# Side-chain choices in a minibinder for a DUF86 protein

An aspartate marks the site on this target, a DUF86 domain-containing protein from Burkholderiaceae: it offers a charged hydrogen-bond partner right beside a nonpolar patch of proline, cysteine and methionine. The binder has 85 residues.

Target sequence: MKGKEQRLPDYLGHMVEAIDRIGAYVGPMDKAGFVANMLVVDAVIRNIEVIGEASNKVRKHHRAFADEHPEVPWQGCYEMRSVVAHDYFKVDLDIVWETIKNDLPGMRRDVQALLDRLAREQGAAAPSSQGTGD

Starting binder sequence: MDEALKRELRRIMEEIAKRKVRKGGTFFSALEEFAERHGVKEEEDGSVTLTLEDGRIVRISREDYLYMMAMLFRLMVSEKERRER

Here is the predicted structure of the unmutated complex.
Amino acid sequence: MKGKEQRLPDYLGHMVEAIDRIGAYVGPMDKAGFVANMLVVDAVIRNIEVIGEASNKVRKHHRAFADEHPEVPWQGCYEMRSVVAHDYFKVDLDIVWETIKNDLPGMRRDVQALLDRLAREQGAAAPSSQGTGD
Amino acid sequence: MDEALKRELRRIMEEIAKRKVRKGGTFFSALEEFAERHGVKEEEDGSVTLTLEDGRIVRISREDYLYMMAMLFRLMVSEKERRER
């Protein structure tokens, strides 16, 4: 098994896990509660960075896969990492809140579907021992 | 960043924002389109190289690039509000 192929499910898993952590940290907060809670804000920002780093690994090391699946904005996730990476550029919490509400749920669904497909394909890498008799 | 470049980049951002809002696109997907269409590349020193619509390659500071990304977000919000009225 090539290391790059094994790392693809890891990168997708990291994205899903980071999105799930963001959802757990924010919970039932409204925007006012979110922007007032710097521990949650910092934790969310860290996980947006994780998403961006993982998506960039897919884009750079598994480019054919990324090109085949444009429903995930691989480079867009990485560019968002730049928006949140340094506090001396002043993080715009309106942007962070909007992405939590409007961008992450659809992305989680799309990445999870890809991860599930890869898991089926890896299990299918042995279907000749199970089903076809090869 | 000079004023002519600022105006051109703002025009680019406005067009992306309008297109993405019309299609129900997300902010991540707008960032994706900008980066792909304009060949955005982060340099070792943090500055950003990009290609304008006429093919010119320009290099802007990281601070200016971050300002542009925040502008794209605000343009998308403004466009959504305009379409709801």

At the start, binder helix 2 lays Phe27, Phe28 and Leu31 around target Met80, while its backbone hydrogen-bonds to that aspartate, Asp103. Binder helix 3 covers the neighbouring surface around target Val83 and Ile95.

All structures and binding changes here are computational predictions, not laboratory observations. Each design is made from, and compared with, the parent sequence, meaning the best one so far.

## Phe28 to Glu and Leu66 to Gln

Changing Phe28 to Glu and Leu66 to Gln gives a design that is far inferior by the score. In the parent, Phe28 rests among target Pro73, Cys77, Met80, Leu104 and Met107, while Leu66 in helix 3 meets target Ser82 and Phe89. The variant cannot be placed reliably, so its contacts are unknown. Burying a carboxylate near target Asp103 is plausibly costly, but Gln66 may share the blame.

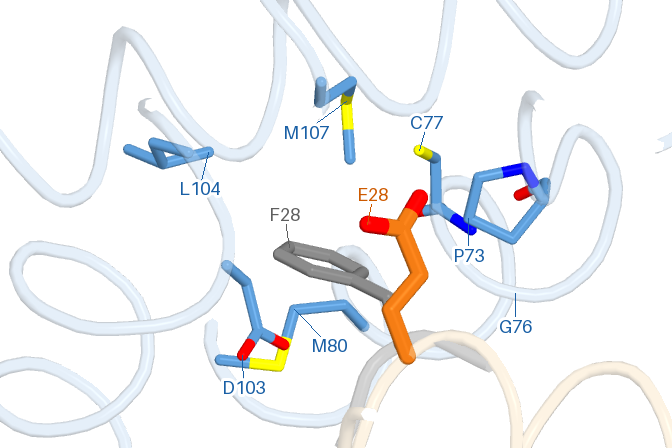
Phe28 to Glu, laid onto the parent's pose near target Cys77, Met80 and Asp103, with the old side chain gray, the new one orange and target residues blue. Throughout, dashed lines are the polar contacts of just the one model drawn; the discussion ignores those that don't recur across predictions.

## Glu32 to Ser and Met69 to Leu

With Glu32 to Ser and Met69 to Leu, the binder is more likely to bind, by the model. In helix 2, Glu32 hydrogen-bonds to the target backbone at Gln75 and Gly76; the shorter serine does so at Pro73 and Gly76, and binder Glu36 now leans on target Gln75. In helix 3, Leu69 keeps methionine's contact with target Val83. A small hydroxyl may suit this close approach to the backbone, though neither substitution is tested alone. Both are carried forward.

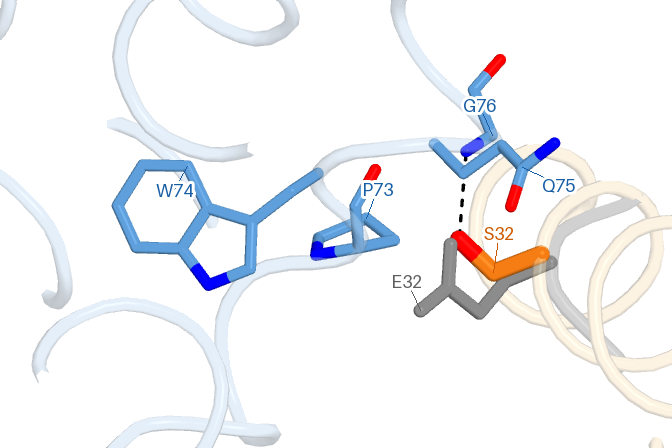
Glu32 to Ser beside target Pro73, Trp74, Gln75 and Gly76.

## Phe28 to Ile and Leu31 to Asn

Pairing Phe28 to Ile with Leu31 to Asn leaves the design much inferior by the score. Ile28 stays on the nonpolar patch but does not reach target Thr99, Leu104 or Met107. Leu31 spans target Gly76, Glu79 and Met80, whereas Asn31 touches only Glu79. Thinner hydrophobic cover probably matters, although this pair cannot show which position is responsible.

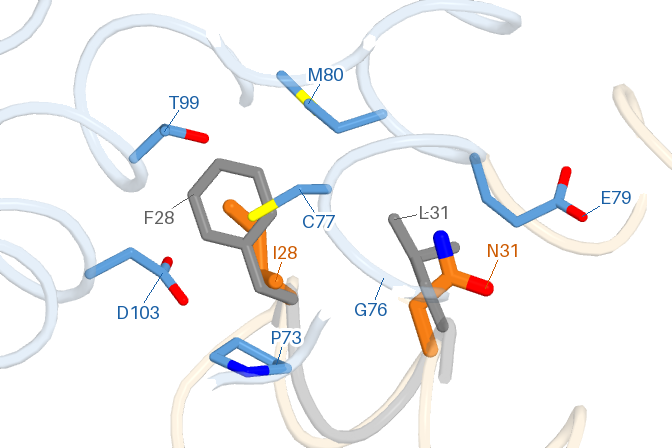
Phe28 to Ile and Leu31 to Asn around target Gly76, Glu79 and Met80.

## Ser29 to Glu and Tyr65 to Arg

The model rates a design with Ser29 to Glu and Tyr65 to Arg as less likely to bind. Glu29, in helix 2, sits more firmly against target Pro73 than serine does. In helix 3, Arg65 turns tyrosine's hydrogen bond with target Glu79 into a salt bridge, but also comes close to target Arg81. That repulsion may cancel the benefit of the new charge pair.

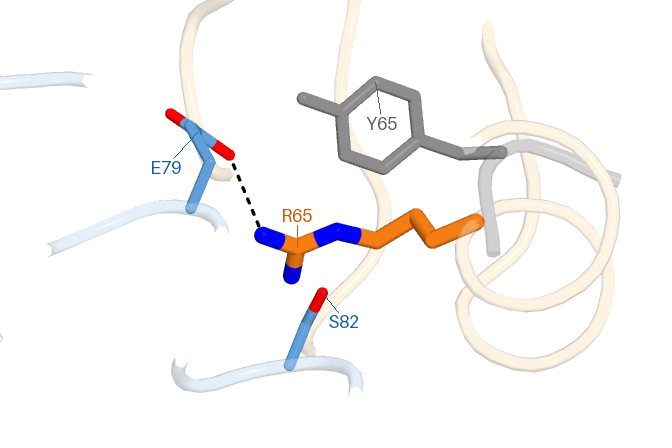
Tyr65 to Arg near target Glu79 and Ser82.

## Phe27 to Ser and Phe73 to Asp

Phe27 to Ser together with Phe73 to Asp makes binding far less likely, by the model. Phe27 bridges target Met80 and Ile95, while serine only grazes Met80. Phe73, in helix 3, lies along target Asp94, Ile95 and Glu98, and aspartate retains just Ile95. The likely costs are the removal of both rings around Ile95 and a new negative charge near acidic target residues.

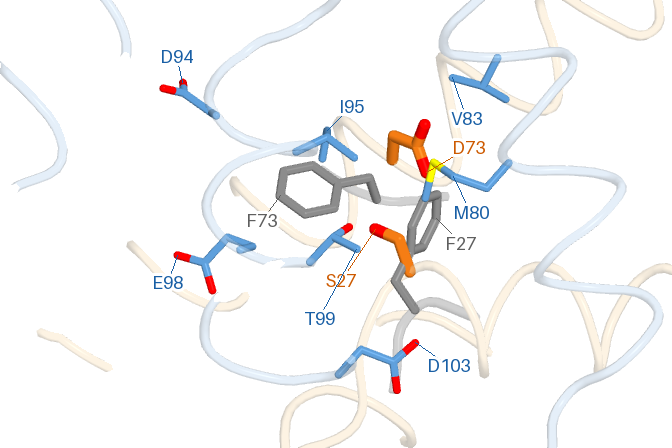
Phe27 to Ser and Phe73 to Asp with target Met80, Asp94, Ile95 and Glu98.

## Phe28 to Trp

Phe28 to Trp is about level with the parent by the score. The larger ring gives up target Pro73, reaches target Ile48 and Ile51, and hydrogen-bonds to target Thr99. The pocket appears to have room for an indole, yet the deeper reach brings no clear predicted gain. The parent keeps phenylalanine.

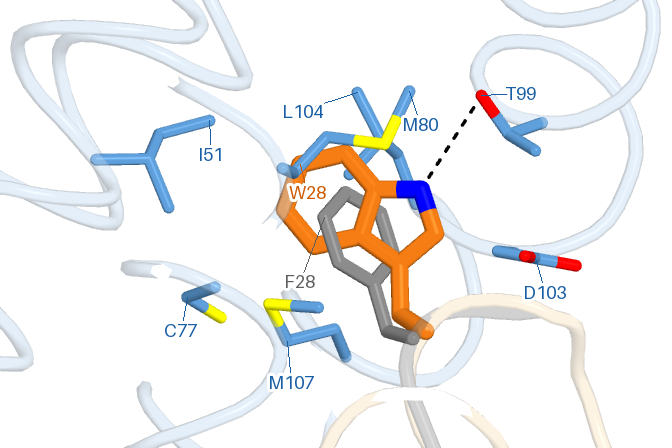
Phe28 to Trp among target Ile51, Met80, Thr99 and Met107.

## Phe28 to Arg

By the score, Phe28 to Arg is markedly inferior. Arginine forms a salt bridge with target Asp103, but the backbone hydrogen bonds from binder positions 27 and 28 to that aspartate both disappear. The charge pair seems a poor exchange for those bonds, particularly when it brings a guanidinium group into mostly nonpolar surroundings.

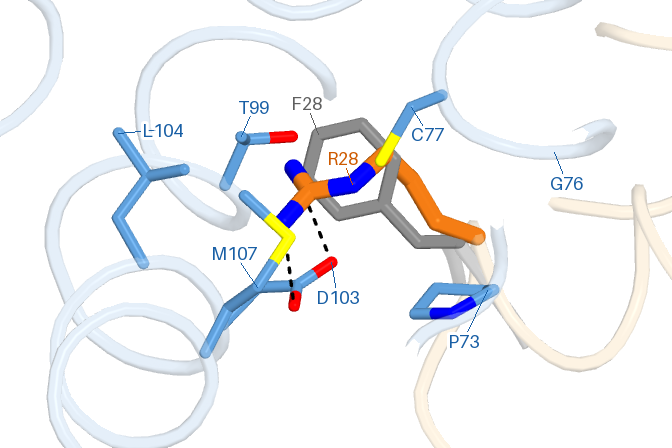
Phe28 to Arg near target Pro73, Cys77, Asp103 and Met107.

## Arg62 to Gln

Changing Arg62 to Gln leaves the modelled likelihood of binding essentially unchanged. The arginine, in helix 3, only brushes target His86, and glutamine finds no lasting partner. The position appears to contribute little in this parent, and the substitution is not kept.

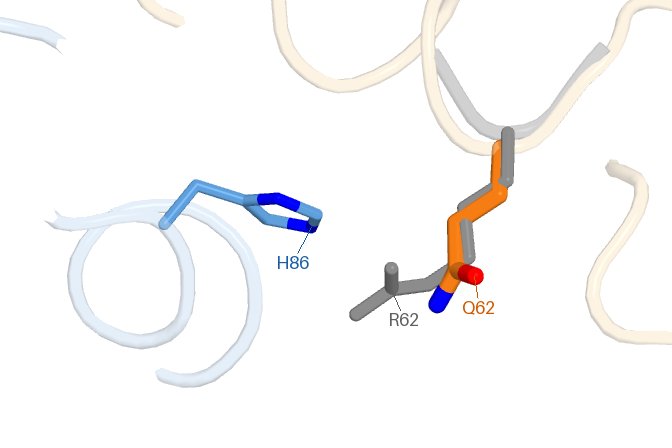
Arg62 to Gln near target His86.

## Phe28 to Trp and Tyr65 to Phe

A design combining Phe28 to Trp and Tyr65 to Phe roughly ties with the parent by the score. Trp28 again reaches target Ile48 and Ile51. Lacking a hydroxyl, Phe65 loses the hydrogen bond to target Glu79 and rests on target Ser82. Since tryptophan alone is also neutral, that bond looks dispensable here. Neither substitution is adopted.

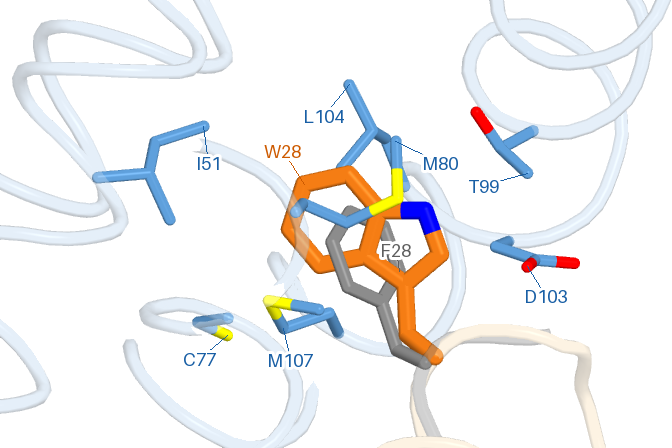
Phe28 to Trp with target Ile51, Cys77, Thr99 and Leu104.

## Phe28 to Arg and Ser29 to Lys

When Phe28 to Arg comes with Ser29 to Lys, the design is much less likely to bind, by the model. Lys29 makes fuller contact with target Pro73 than serine does, but Arg28 again pairs with target Asp103 while both backbone hydrogen bonds are lost. The resemblance to arginine alone suggests that position 28 is the main problem.

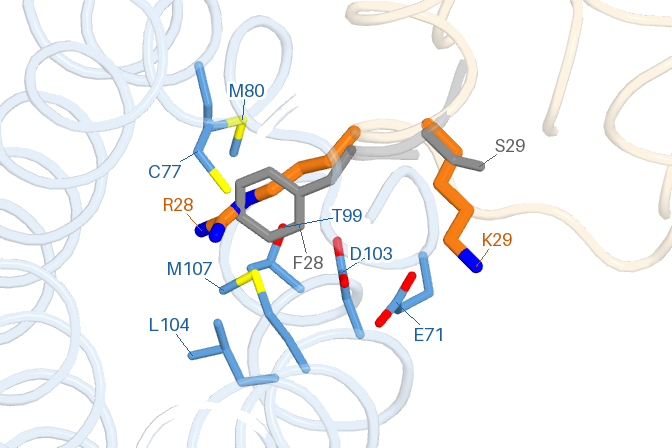
Phe28 to Arg and Ser29 to Lys with target Glu71, Cys77, Met80 and Asp103.

## Leu69 to Trp

Leu69 to Trp proves far inferior by the score. Leucine touches target Val83 alone, while tryptophan spreads onto target Glu79 and Met80, and binder Leu31 loses its contact with Glu79. The bulky ring may intrude on surface that helix 2 already covers, disturbing the fit even as it touches more of the target.

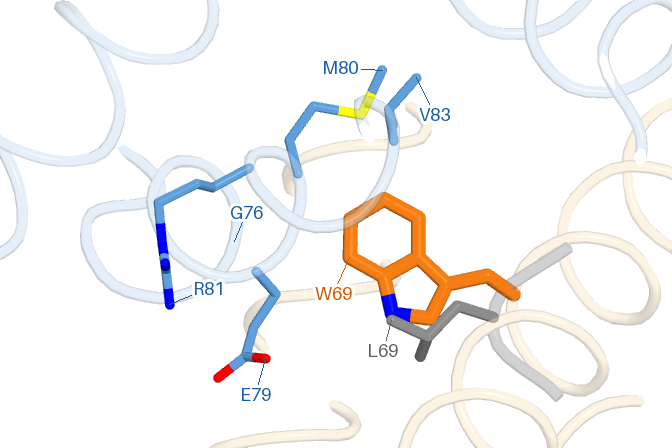
Leu69 to Trp against target Glu79, Met80 and Val83.

## Leu31 to Ile and Val40 to Leu

With Leu31 to Ile and Val40 to Leu, binding is about as likely as before, by the model. Ile31 keeps target Gly76 and Glu79 but lets go of Met80. In a binder loop, Leu40 loses valine's faint contact with target Gln75 and Glu79. Binder Phe27 gains packing against target Glu98, Thr99 and Asp103, which may compensate. The parent sequence stands.

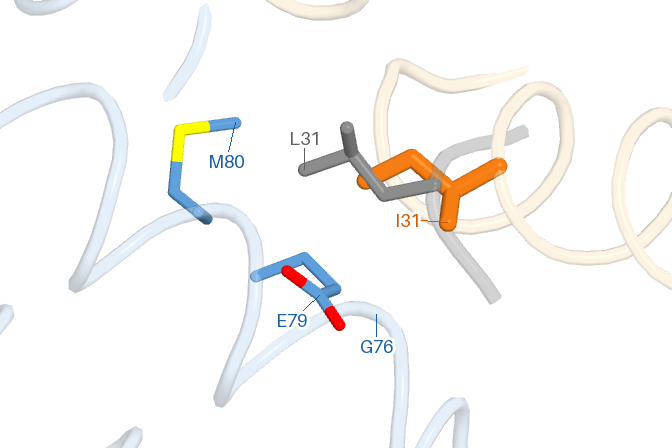
Leu31 to Ile over target Gly76, Glu79 and Met80.

## Thr26 to Ser and Leu31 to Val

Thr26 to Ser plus Leu31 to Val is inferior by a wide margin in the score. Ser26, in the loop before helix 2, still touches target Asp103. Val31 loses target Met80, as Ile31 does without penalty, but here binder Phe27 also slips off that methionine. The combined loss may explain the result, although binder Phe73 moves onto Met80 and an effect of Ser26 cannot be excluded.

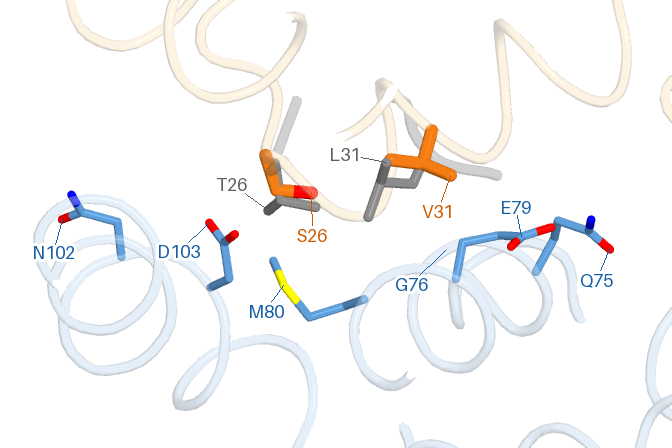
Leu31 to Val and Thr26 to Ser with target Gly76, Glu79, Met80 and Asp103.

## Glu42 to Asp and Ala70 to Lys

Glu42 to Asp and Ala70 to Lys yield a design that is superior by the score. In strand 1, the parent's Glu42 has no stable partner, whereas Asp42 hydrogen-bonds to target Tyr78, despite lying near the like charge of target Glu79. In helix 3, Lys70 settles against target Ile95, which alanine scarcely reaches, presumably using its long hydrocarbon stem. Either could supply the gain, and both enter the parent sequence.

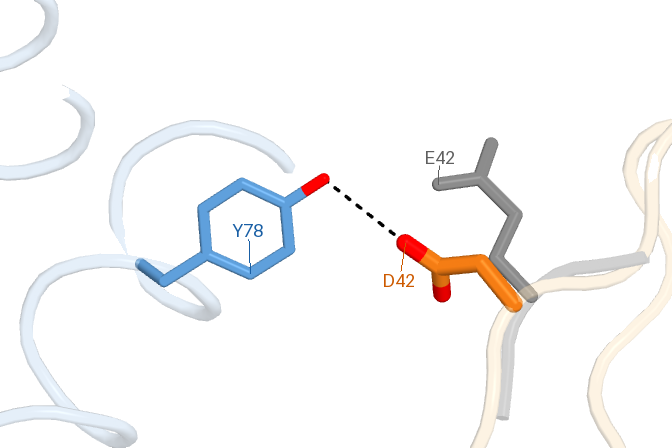
Glu42 to Asp beside target Tyr78.

## Lys6 to Glu and Phe73 to His

The score hardly moves for Lys6 to Glu with Phe73 to His. Position 6, in helix 1, makes no lasting target contact in either form. His73 loses target Asp94 but stays on Ile95 and hydrogen-bonds to Glu98, so a polar ring seems acceptable at this partly acidic edge. Neither substitution is carried forward.

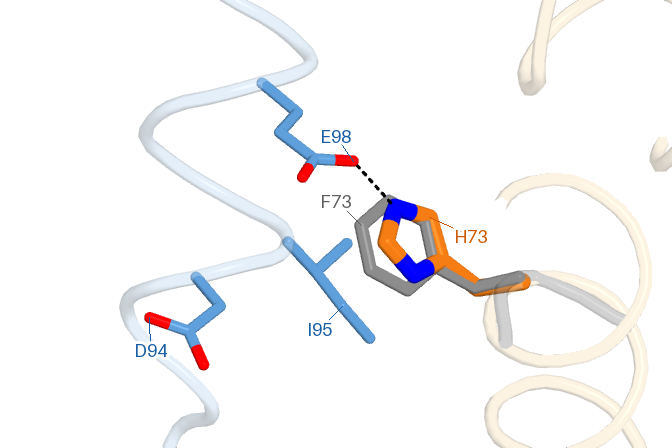
Phe73 to His alongside target Asp94, Ile95 and Glu98.

## Phe28 to Ile

On its own, Phe28 to Ile makes the design more likely to bind, by the model. Isoleucine keeps target Pro73, Cys77, Met80, Asp103 and Met107, adds Gly76, and gives up Thr99 and Leu104. Binder Thr26 gains a hydrogen bond to target Asp103 as the backbone of binder Phe27 loses one. The branched side chain may sit more snugly against the target helix, and it joins the parent sequence. This points to Asn31 as the liability in the earlier pairing, though that design has a different parent.

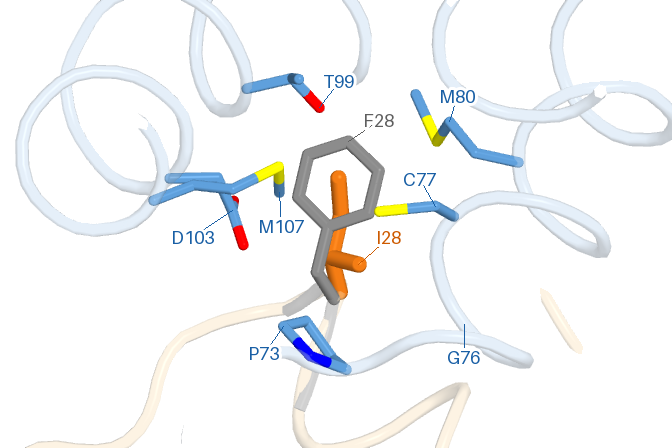
Phe28 to Ile among target Pro73, Gly76, Cys77, Met80 and Asp103.

## Glu53 to Asp and Leu66 to Ala

By the score, a design with Glu53 to Asp and Leu66 to Ala is superior to its parent. Loop position 53 has no steady hold on the target before or after. Leu66 rests on target Ser82, while Ala66 meets target His86. Binder Tyr65 gains packing on target Glu79, and Phe27 recovers its backbone bond to target Asp103, though Phe73 leaves target Asp94. A smaller side chain may let helix 3 seat better, but the substitutions are not separated. Both are kept.

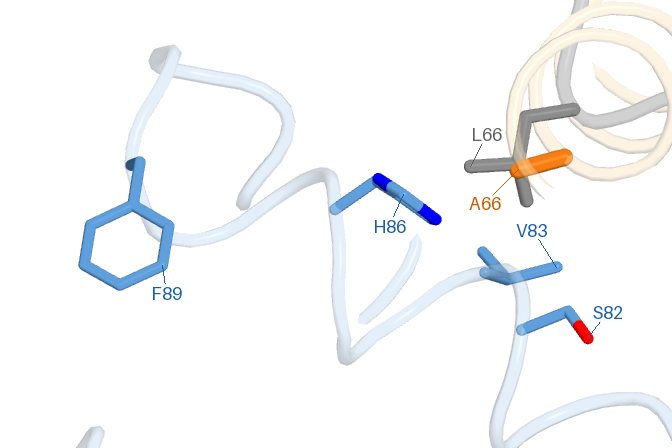
Leu66 to Ala near target Ser82, Val83, His86 and Phe89.

## The resulting binder

This last design is the best overall, far superior to the start by the score and with a confidently predicted interface. It carries Phe28 to Ile, Glu32 to Ser, Glu42 to Asp, Glu53 to Asp, Leu66 to Ala, Met69 to Leu and Ala70 to Lys.

Final binder sequence: MDEALKRELRRIMEEIAKRKVRKGGTFISALSEFAERHGVKDEEDGSVTLTLDDGRIVRISREDYAYMLKMLFRLMVSEKERRER

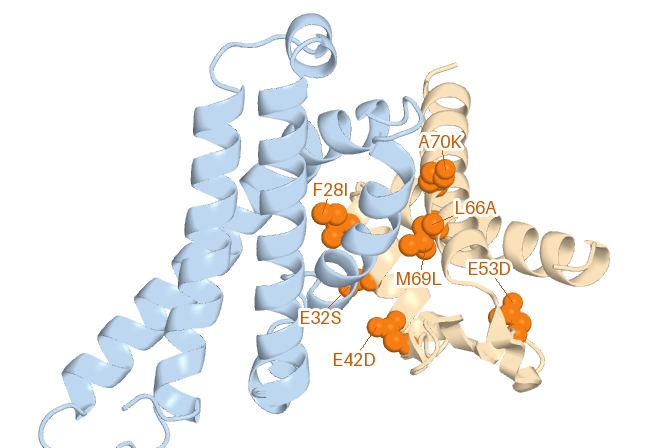
The final complex, with the target pale blue, the binder pale orange and side chains that differ from the start as orange spheres.

## What this target wants

The predictions favor hydrophobic cover around target Met80 from binder positions 27, 28 and 31, with Thr26 and the backbone of helix 2 hydrogen-bonding to target Asp103. Position 28 does best with isoleucine and accepts phenylalanine or tryptophan. Phenylalanine at 27 and leucine, or perhaps isoleucine, at 31 complete the cluster.

Around it, on evidence from paired substitutions, the model favors Ser32 against the target backbone, a small Ala66 by target His86, Leu69 on target Val83, and Lys70 and a ring at 73 over target Ile95. Binder Asp42 ends up in a salt bridge with target Arg81.

The predictions argue against charge at 28, tryptophan's bulk at 69 and, less certainly, small or polar residues at 27 and 31, aspartate at 73 and arginine at 65. An added salt bridge or a wider footprint does not appear to repay disturbing the nonpolar cluster or the backbone bonds to target Asp103.